# Minibinder variants against a bacterial cytoplasmic protein

The starting design was a helical minibinder of 63 residues, set against a helix and a loop of a bacterial cytoplasmic protein. Every structure and every effect on binding described here was computed, not measured.

Target sequence: MEKKVALFAFNGDPMCFVHVLLNALDMQTRGYNVKLVIEGSATRLIKTLAEPGAMFGELYQKVKQAGLIDAVCQACSAKMGTLQDAEAQGLPLNREMSGHPSMGHYRDEGYEIITF

Starting binder: SISEEEFGKIFDKYARRQAIEAGEAPAEELADAVLTEEDKRALEDNLDLYAKFFRLYMRRKNQ

The two are predicted to dock like this:
């Protein structure tokens, strides 16, 4: 039975966010259907991790290239000043629940929710 | 190649830097939290150790 997980990353601490990226890739190698949702203050990291020479920037690019980022909170990105960065990177901005991604949507689609 | 002991020291510096930036540790401790380019590469190149030490760090922090 395929395991489906939606990883919600809220914490803008890069140390924590890197750990979320590692879990996303590890779960994918185990055959999980993995969706990463970038939320809260973590949306600020879209800018810093995409900068040339950023520490862990290659890890971030690997996660993007794997197609794992399913949603970026539009309201949170606007508040963190990274809305344009998300757009420039072609990231899937989501506003379906009053400007935010909906955990309920992922649950309805059969995903286990893991928050960070 | 890096040992777990050497990596652990680098990870501790990294964690202290993040705590200072988050306002959880005094800015006066910044001298103990300087990451060299070699330190940054060690963190990026040893992700299995990163995951191990991050879990240990979070357990201590929650005590």
């Amino acid at each position: 039975m395929e395991k489906k997980v939606a990883l919600f990353a809220f914490n803008g601490d890069p140390m924590c966010f890197v750990h979320v990226l590692l879990n996303a890739l590890d779960m994918q190698t185990r055959g999980y259907n993995v969706k990463l949702v970038i939320e809260g203050s973590a949306t600020r990291l879209i800018k810093t991790l995409a900068e040339p020479g950023a520490m862990f920037g290659e890890l971030y690019q690997k996660v993007k290239q794997a197609g794992l980022i399913d949603a970026v909170c539009q309201a949170c990105s606007a508040k963190m000043g990274t809305l344009q960065d998300a757009e420039a990177q072609g990231l899937p901005l989501n506003r379906e629940m009053s400007g935010h991604p909906s955990m309920g949507h992922y649950r309805d689609e059969g995903y286990e929710i893991i928050t960070f | 190649s890096i040992s777990e002991e050497e990596f652990g020291k680098i990870f501790d510096k990294y964690a202290r830097r993040q705590a200072i930036e988050a306002g959880e540790a005094p800015a006066e401790e910044l001298a103990d939290a300087v990451l060299t380019e070699e330190d940054k590469r060690a963190l990026e190149d040893n992700l299995d150790l990163y995951a191990k030490f991050f879990r240990l760090y979070m357990r201590r922090k929650n005590q």

The binder's Phe11, Tyr14, Ala15 and Gln18 (helix 1) and Phe54 and Tyr57 (helix 4) surrounded the target's helical Met15, whose backbone was hydrogen-bonded by binder Tyr14 and Tyr50. Binder Lys40 and Glu44 (helix 3) met the target loop carrying Met55 and Phe56, while binder Leu47 lay against target Leu22 and Phe56.

A script chose the changes, making each variant from the best design so far, called the parent. Changed residues always belong to the binder, and the residues they touch belong to the target.

## 1. Y14K, L43I, E44K

Tyr14 touched target Met15 and Met55, Leu43 grazed Met55 and Phe56, and Glu44 lay against both while hydrogen-bonding to the Phe56 backbone. For this variant, predicted binding deteriorated sharply, and the starting design remained the parent. No reliable pose emerged. Trading an aromatic ring and an acid for lysines may have cost both packing and hydrogen bonding.

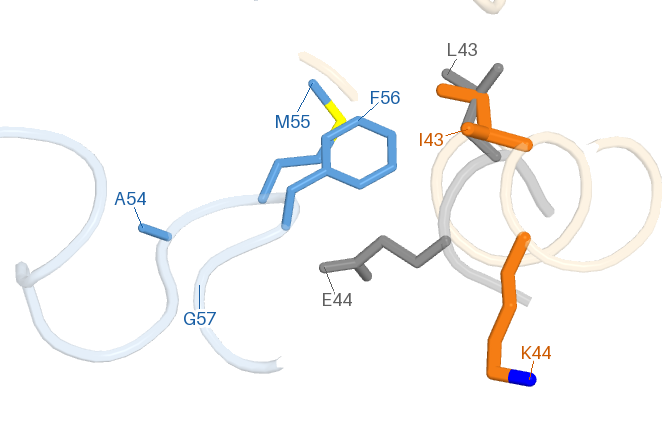
E44K and L43I beside target Met55, Phe56 and Gly57, with old side chains gray, new ones orange and target residues blue. Throughout, dashed lines are the polar contacts of just the one model drawn; the description keeps to bonds found in a majority of the models.

## 2. F11I, E44V, Y50L

Phe11 rested on target Met15, Glu44 held the loop, and Tyr50 contacted Val18, Phe56 and the Met15 backbone. Computed affinity decreased greatly relative to the parent, and the changes were dropped. The binder's position became uncertain. Valine and leucine side chains cannot hydrogen-bond, so links to both target segments were plausibly lost.

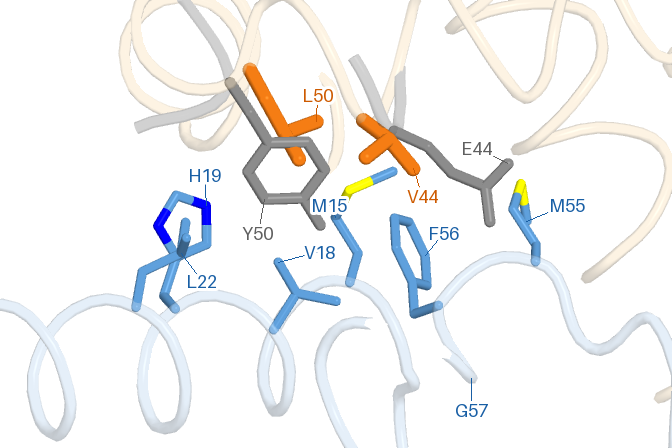
Y50L and E44V near target Met15, Val18 and Phe56.

## 3. E44N, F54L, R55N

Glu44 bonded to the target's Phe56 backbone, Phe54 covered Met15, Cys16 and His19, and binder Arg55 only brushed His19. Should the binder carry these changes, its affinity was predicted to fall steeply, so the parent stayed. No dependable complex was modelled. Asparagine may be too short to reach the loop, and leucine offers less surface than phenylalanine.

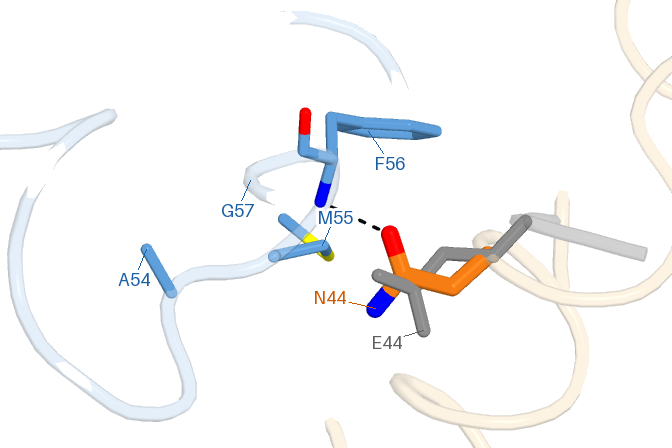
E44N next to target Met55, Phe56 and Gly57.

## 4. A15R, Y50L

The binder's small Ala15 sat against target Met15, and Tyr50 bridged the target's helix and loop. With both replaced, predicted binding went far down, and neither change was kept. The pose was unresolved. Arginine could have crowded Met15, although the loss of Tyr50, shared with variant 2, could explain the result equally well.

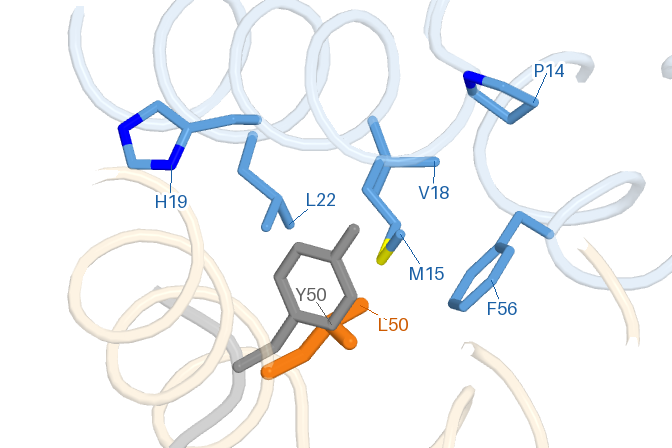
Y50L among target Met15, Val18, Leu22 and Phe56.

## 5. Y14W, L43V, F54R

Tyr14 touched target Met55 and bonded to the Met15 backbone, Leu43 skimmed the loop, and Phe54 lay over Met15, Cys16 and His19. Should these changes be made, recognition of the target was expected to improve, and this variant became the parent.

Trp14 gave up the hydrogen bond but spread across target Pro14, Met15, Val18, Met55 and Phe56. Val43 settled against Met55 and Phe56, while Arg54 lay along Met15 and His19, hydrogen-bonding to the former's backbone and to the latter. Elsewhere, binder Lys40 gained a backbone bond to Gly53 and Glu44 one to Gly57; Ala15 left Met15 and Glu44 left Met55. The broad indole ring probably suited the nonpolar surface between helix and loop, but the credit belongs to the changes as a set.

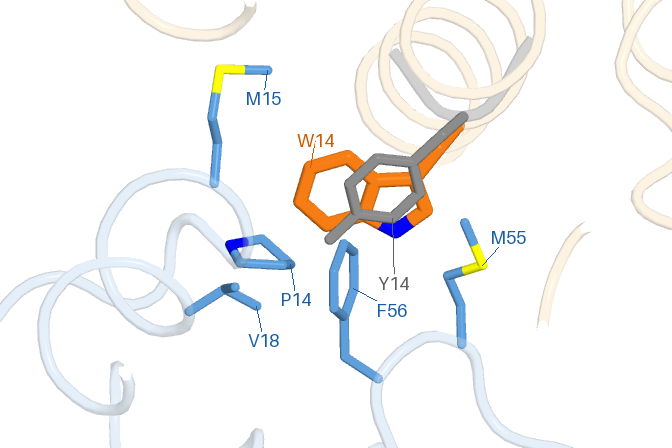
Y14W against target Pro14, Met15, Val18, Met55 and Phe56.

## 6. W14Y, V43L

Trp14 spanned the target's helix and loop, and Val43 touched Met55 and Phe56. With these reversions, the binder was predicted to bind much less avidly, and they were discarded. No trustworthy pose remained. This sequence was the starting design plus F54R, so the arginine alone appeared insufficient without Trp14, Val43 or both.

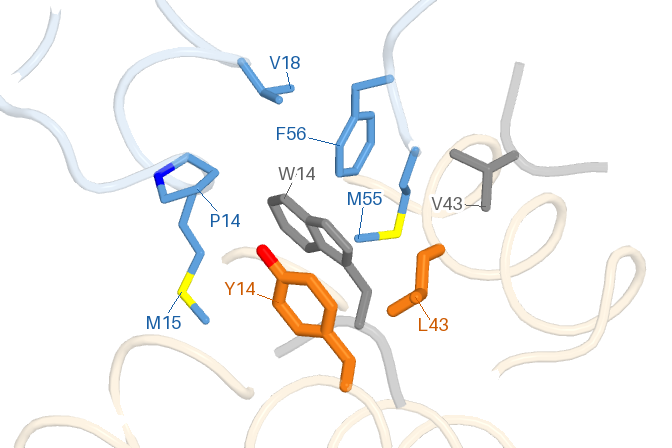
W14Y and V43L near target Met15, Met55 and Phe56.

## 7. W14I, R54L, Y57W

Trp14 covered the nonpolar patch around target Met15, Arg54 bonded to Met15 and His19, and Tyr57 leaned on Met15. For this variant, modelled binding deteriorated markedly, leaving the parent in place. Its placement was unclear. Isoleucine probably could not span the patch as an indole does, and leucine could not supply the arginine's hydrogen bonds.

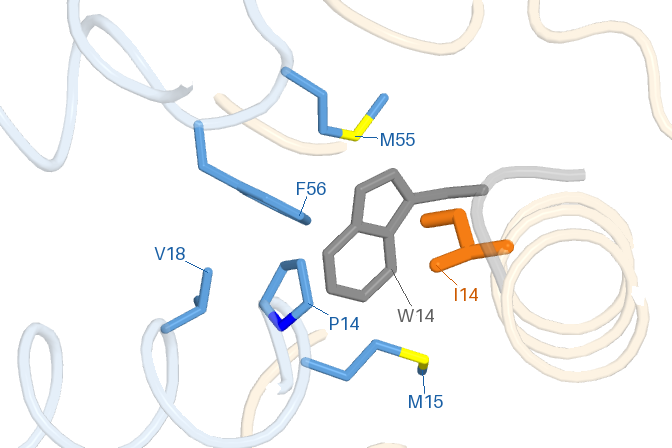
W14I facing target Pro14, Met15, Val18 and Phe56.

## 8. I10V, L35F

Ile10 made glancing contact with target Met55, and Leu35, in a binder loop, rested on the same residue. Predicted affinity decreased greatly relative to the parent, which was retained. No convincing pose was found. Phenylalanine might have crowded Met55, but such modest contacts do not readily explain so large a loss.

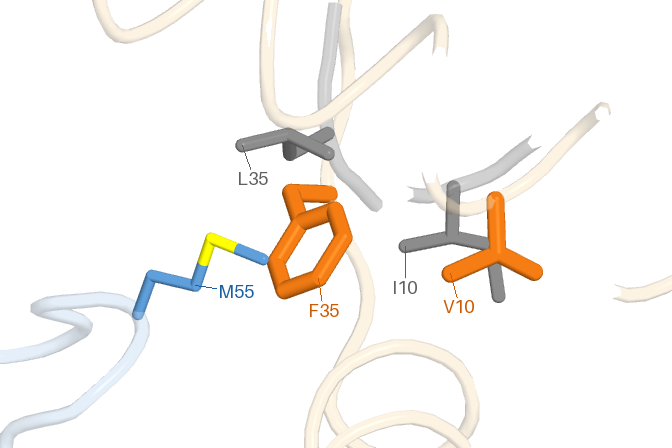
L35F and I10V around target Met55.

## 9. Q18Y, Y57V

Gln18 touched target Pro14, and Tyr57 lay against Met15. Should the binder carry this pair, its affinity was expected to fall a long way, so it was set aside. The binder had no settled position. Valine may have left Met15 partly uncovered, and the effect of tyrosine at position 18 could not be separated from that.

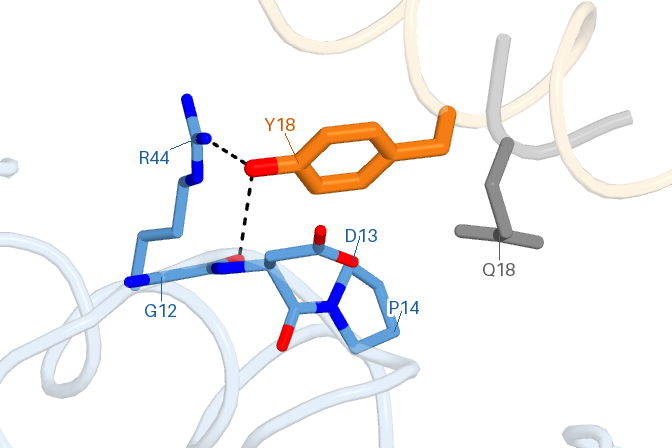
Q18Y beside target Asp13, Pro14 and Arg44.

## 10. W14Y, E44S

Trp14 filled the space between the target's helix and loop. Glu44 hydrogen-bonded along the backbone of Phe56, Gly57, Glu58 and Leu59, despite the like charge of Glu58. With both changes made, computed binding went down heavily, and the parent stood. No firm pose resulted. Serine removed the charge repulsion but was probably too short for the backbone bonds, while tyrosine offered a smaller ring.

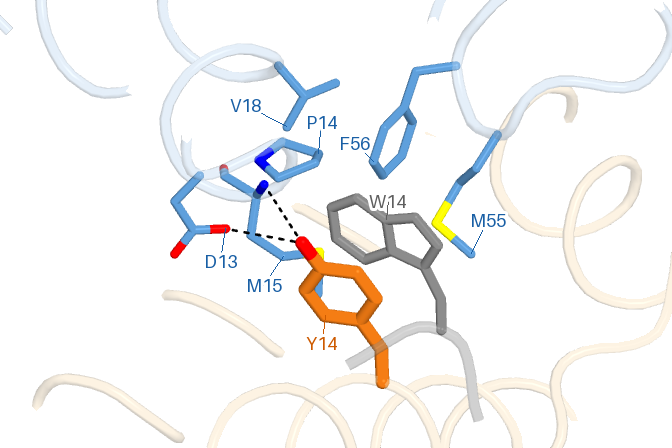
W14Y near target Pro14, Met15, Met55 and Phe56.

## 11. W14Y, E44Q, R54F

Trp14 sat on the nonpolar patch, Glu44 held the target backbone from Phe56 to Leu59, and Arg54 bonded to Met15 and His19. Should these changes be made, recognition was predicted to deteriorate severely, and none was adopted. The complex was poorly defined. Glutamine keeps glutamate's length but lacks a charge to attract backbone NH groups. That may have mattered, though the two reversions clouded the comparison.

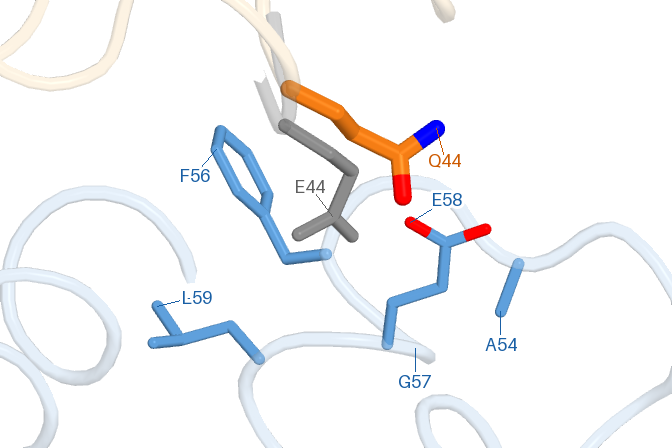
E44Q at target Phe56, Gly57, Glu58 and Leu59.

## 12. Q18F, E44P, R54I

Gln18 met target Pro14, Glu44 bonded to the Phe56–Leu59 backbone, and Arg54 reached Met15 and His19. With these changes, the binder was expected to bind far less avidly, so the parent was kept. No credible pose emerged. Proline probably disturbed helix 3 as well as removing the carboxylate, and isoleucine had no polar group for His19.

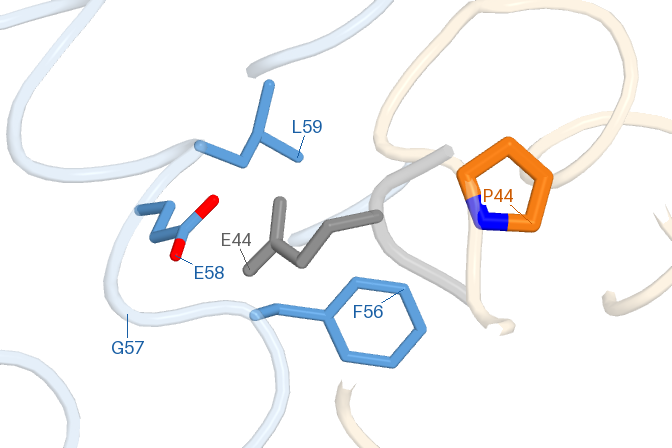
E44P alongside target Phe56, Gly57, Glu58 and Leu59.

## 13. W14Y, A42L, R54M

Trp14 lay across target Met15 and its neighbours, Ala42 had no consistent target contact, and Arg54 bonded to Met15 and His19. For this variant, predicted binding deteriorated strongly, and it was not carried forward. Its pose was uncertain. The smaller ring at 14 and the loss of polar bonding at 54 seemed likelier causes than the change at 42.

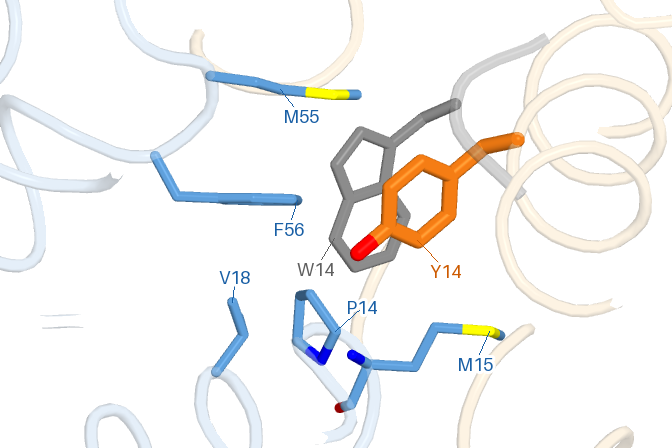
W14Y with target Met15, Val18, Met55 and Phe56.

## 14. Q18W, V43A

Gln18 touched only target Pro14, and Val43 sat against Met55 and Phe56. Computed affinity increased relative to the parent, and both changes were carried forward.

Trp18 extended over target Asp13, Pro14, Met15 and Arg44, while Ala43 still reached Met55 and Phe56. Binder Tyr57 gained packing and a hydrogen bond with Asp13, and binder Met58 met Cys16. Arg54 lost Met15 and now simply rested on His19. The indole plausibly widened the interface, since a flat ring can lie against both proline and arginine, and alanine may have let the loop sit closer. Neither change was tested alone.

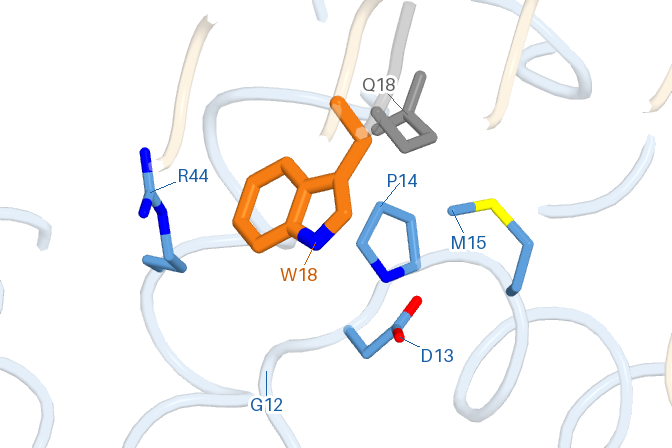
Q18W beside target Asp13, Pro14, Met15 and Arg44.

## 15. K40N, E44I

Lys40 lay against target Gly53 and Met55 and bonded to the Gly53 backbone, while Glu44 held the Phe56–Leu59 backbone. Should the binder carry these changes, its affinity was predicted to fall sharply, so variant 14 remained the parent. No reliable arrangement was found. A shorter residue at 40 and a nonpolar one at 44 probably released the loop from both sides.

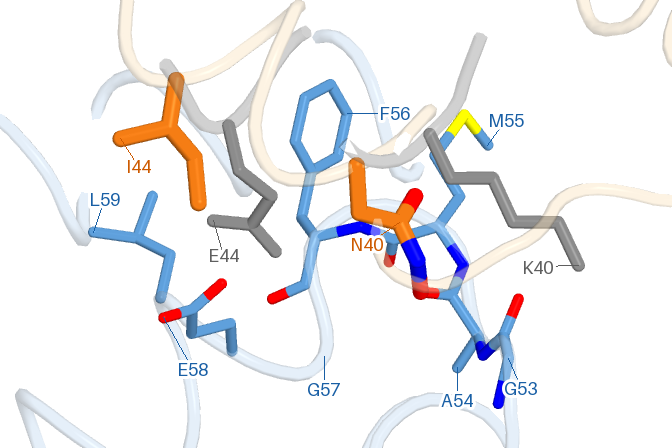
E44I and K40N along the target stretch from Gly53 to Leu59.

## 16. F11T, W14V, E44H

Phe11 and Trp14 both touched target Met15, with Trp14 also reaching the loop, and Glu44 bonded to the Phe56–Leu59 backbone. With these changes made, modelled binding went down steeply, and they were rejected. The pose was indeterminate. Small branched residues likely left Met15 exposed, and histidine was an unlikely substitute for a carboxylate.

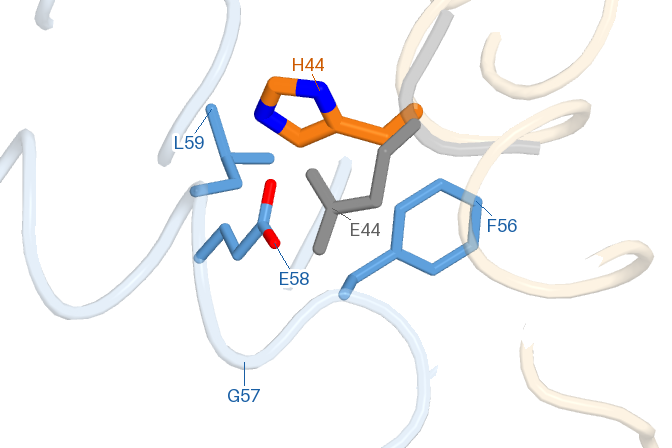
E44H near target Phe56, Gly57, Glu58 and Leu59.

## 17. L35W, A43Y, E44I

Leu35 touched target Met55, Ala43 fitted against Met55 and Phe56, and Glu44 bonded to the adjoining backbone. Should these changes be made, recognition was expected to deteriorate greatly, and the parent stayed. The binder could not be placed with confidence. Two bulky rings may have crowded the loop just as isoleucine removed the hydrogen bonds to it.

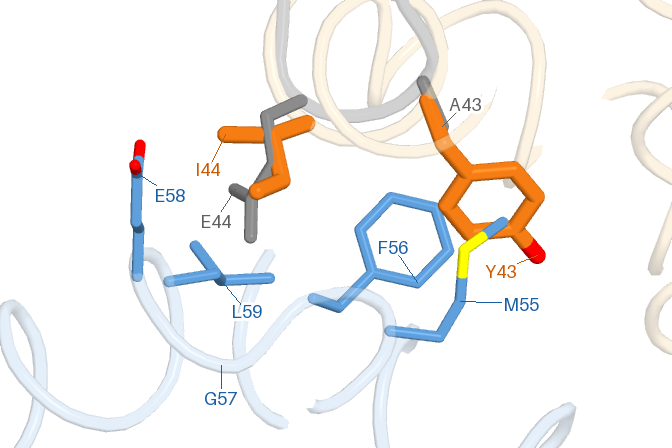
E44I and A43Y by target Met55, Phe56 and Gly57.

## 18. L35M, E44R, R54L

Leu35 rested on target Met55, Glu44 bonded to the backbone near Glu58, and Arg54 touched His19. With these changes, the binder was predicted to bind much less avidly, and none was kept. No dependable pose appeared. Arginine might have paired with Glu58, but it cannot accept hydrogen bonds from backbone NH groups, which may have mattered more.

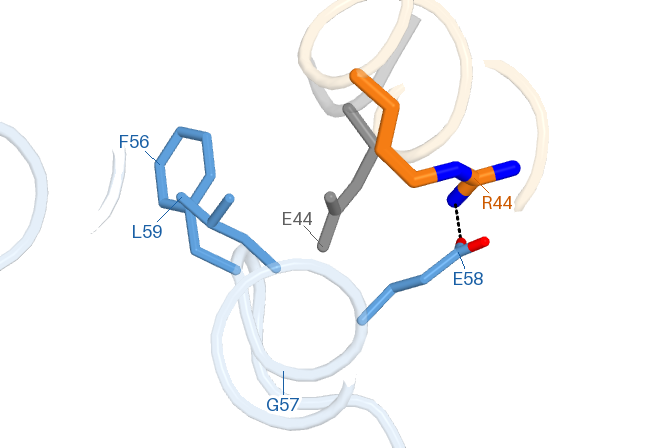
E44R facing target Phe56, Gly57, Glu58 and Leu59.

## 19. L47T, R54K

Leu47 lay against target Leu22 and Phe56, and Arg54 against His19. For this variant, computed binding deteriorated substantially, and the parent was retained. The pose was again unresolved. Threonine was probably too small and polar for that hydrophobic spot. Lysine kept the charge at 54 but lacked arginine's flat end, which may also have counted.

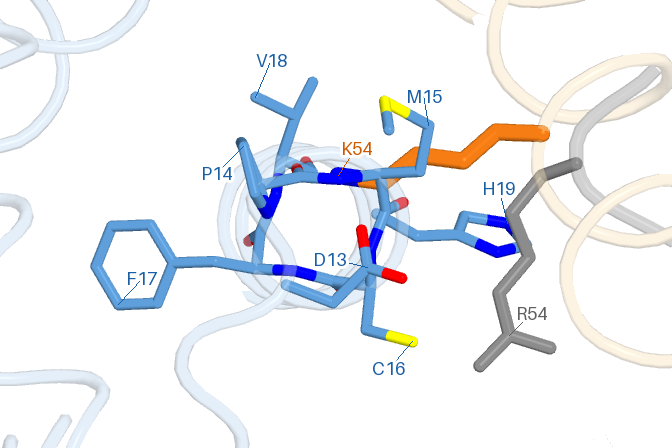
R54K near target Met15, Cys16 and His19.

## The best design and what the target wants

Variant 14 was the best overall, with a confidently modelled interface and predicted binding far better than the start. It carried Y14W, Q18W, L43A and F54R.

Final binder: SISEEEFGKIFDKWARRWAIEAGEAPAEELADAVLTEEDKRAAEDNLDLYAKFRRLYMRRKNQ

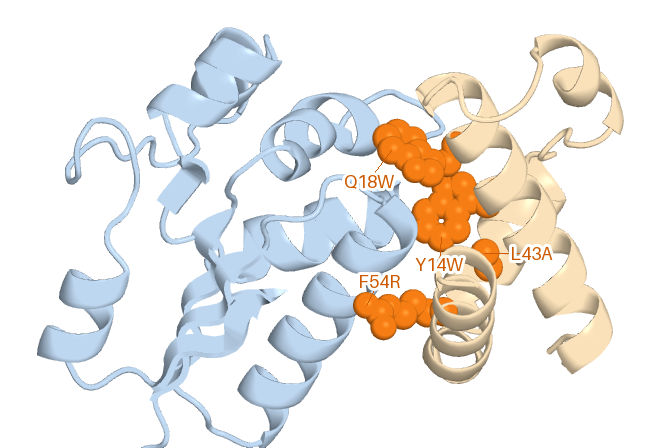
The whole final complex, with the target pale blue, the binder pale orange and side chains that differ from the start as orange spheres.

Every variant combined changes, so preferences at single positions remain inferences. The predictions favored broad aromatic cover around target Met15: tryptophan at binder position 14 to bridge helix and loop, and at 18 to reach Pro14 and Arg44, supported by Phe11, Tyr50 and Tyr57. They also favored leucine at 47 against target Leu22 and Phe56, leucine at 35 against Met55, a small residue at 43, and arginine at 54 beside His19.

Among polar contacts, they favored binder Lys40 and Glu44 for bonding to the target backbone from Gly53 to Leu59. Every variant that replaced Glu44 fared far worse, despite its nearness to the target's acidic Glu58. At the rim of the final model, binder Glu21 and Lys61 formed salt bridges with target Arg44 and Asp13, though neither was varied.

The predictions disfavored combinations that shrank the aromatic residues around Met15, added bulk against Met55 and Phe56, or removed the carboxylate at binder position 44.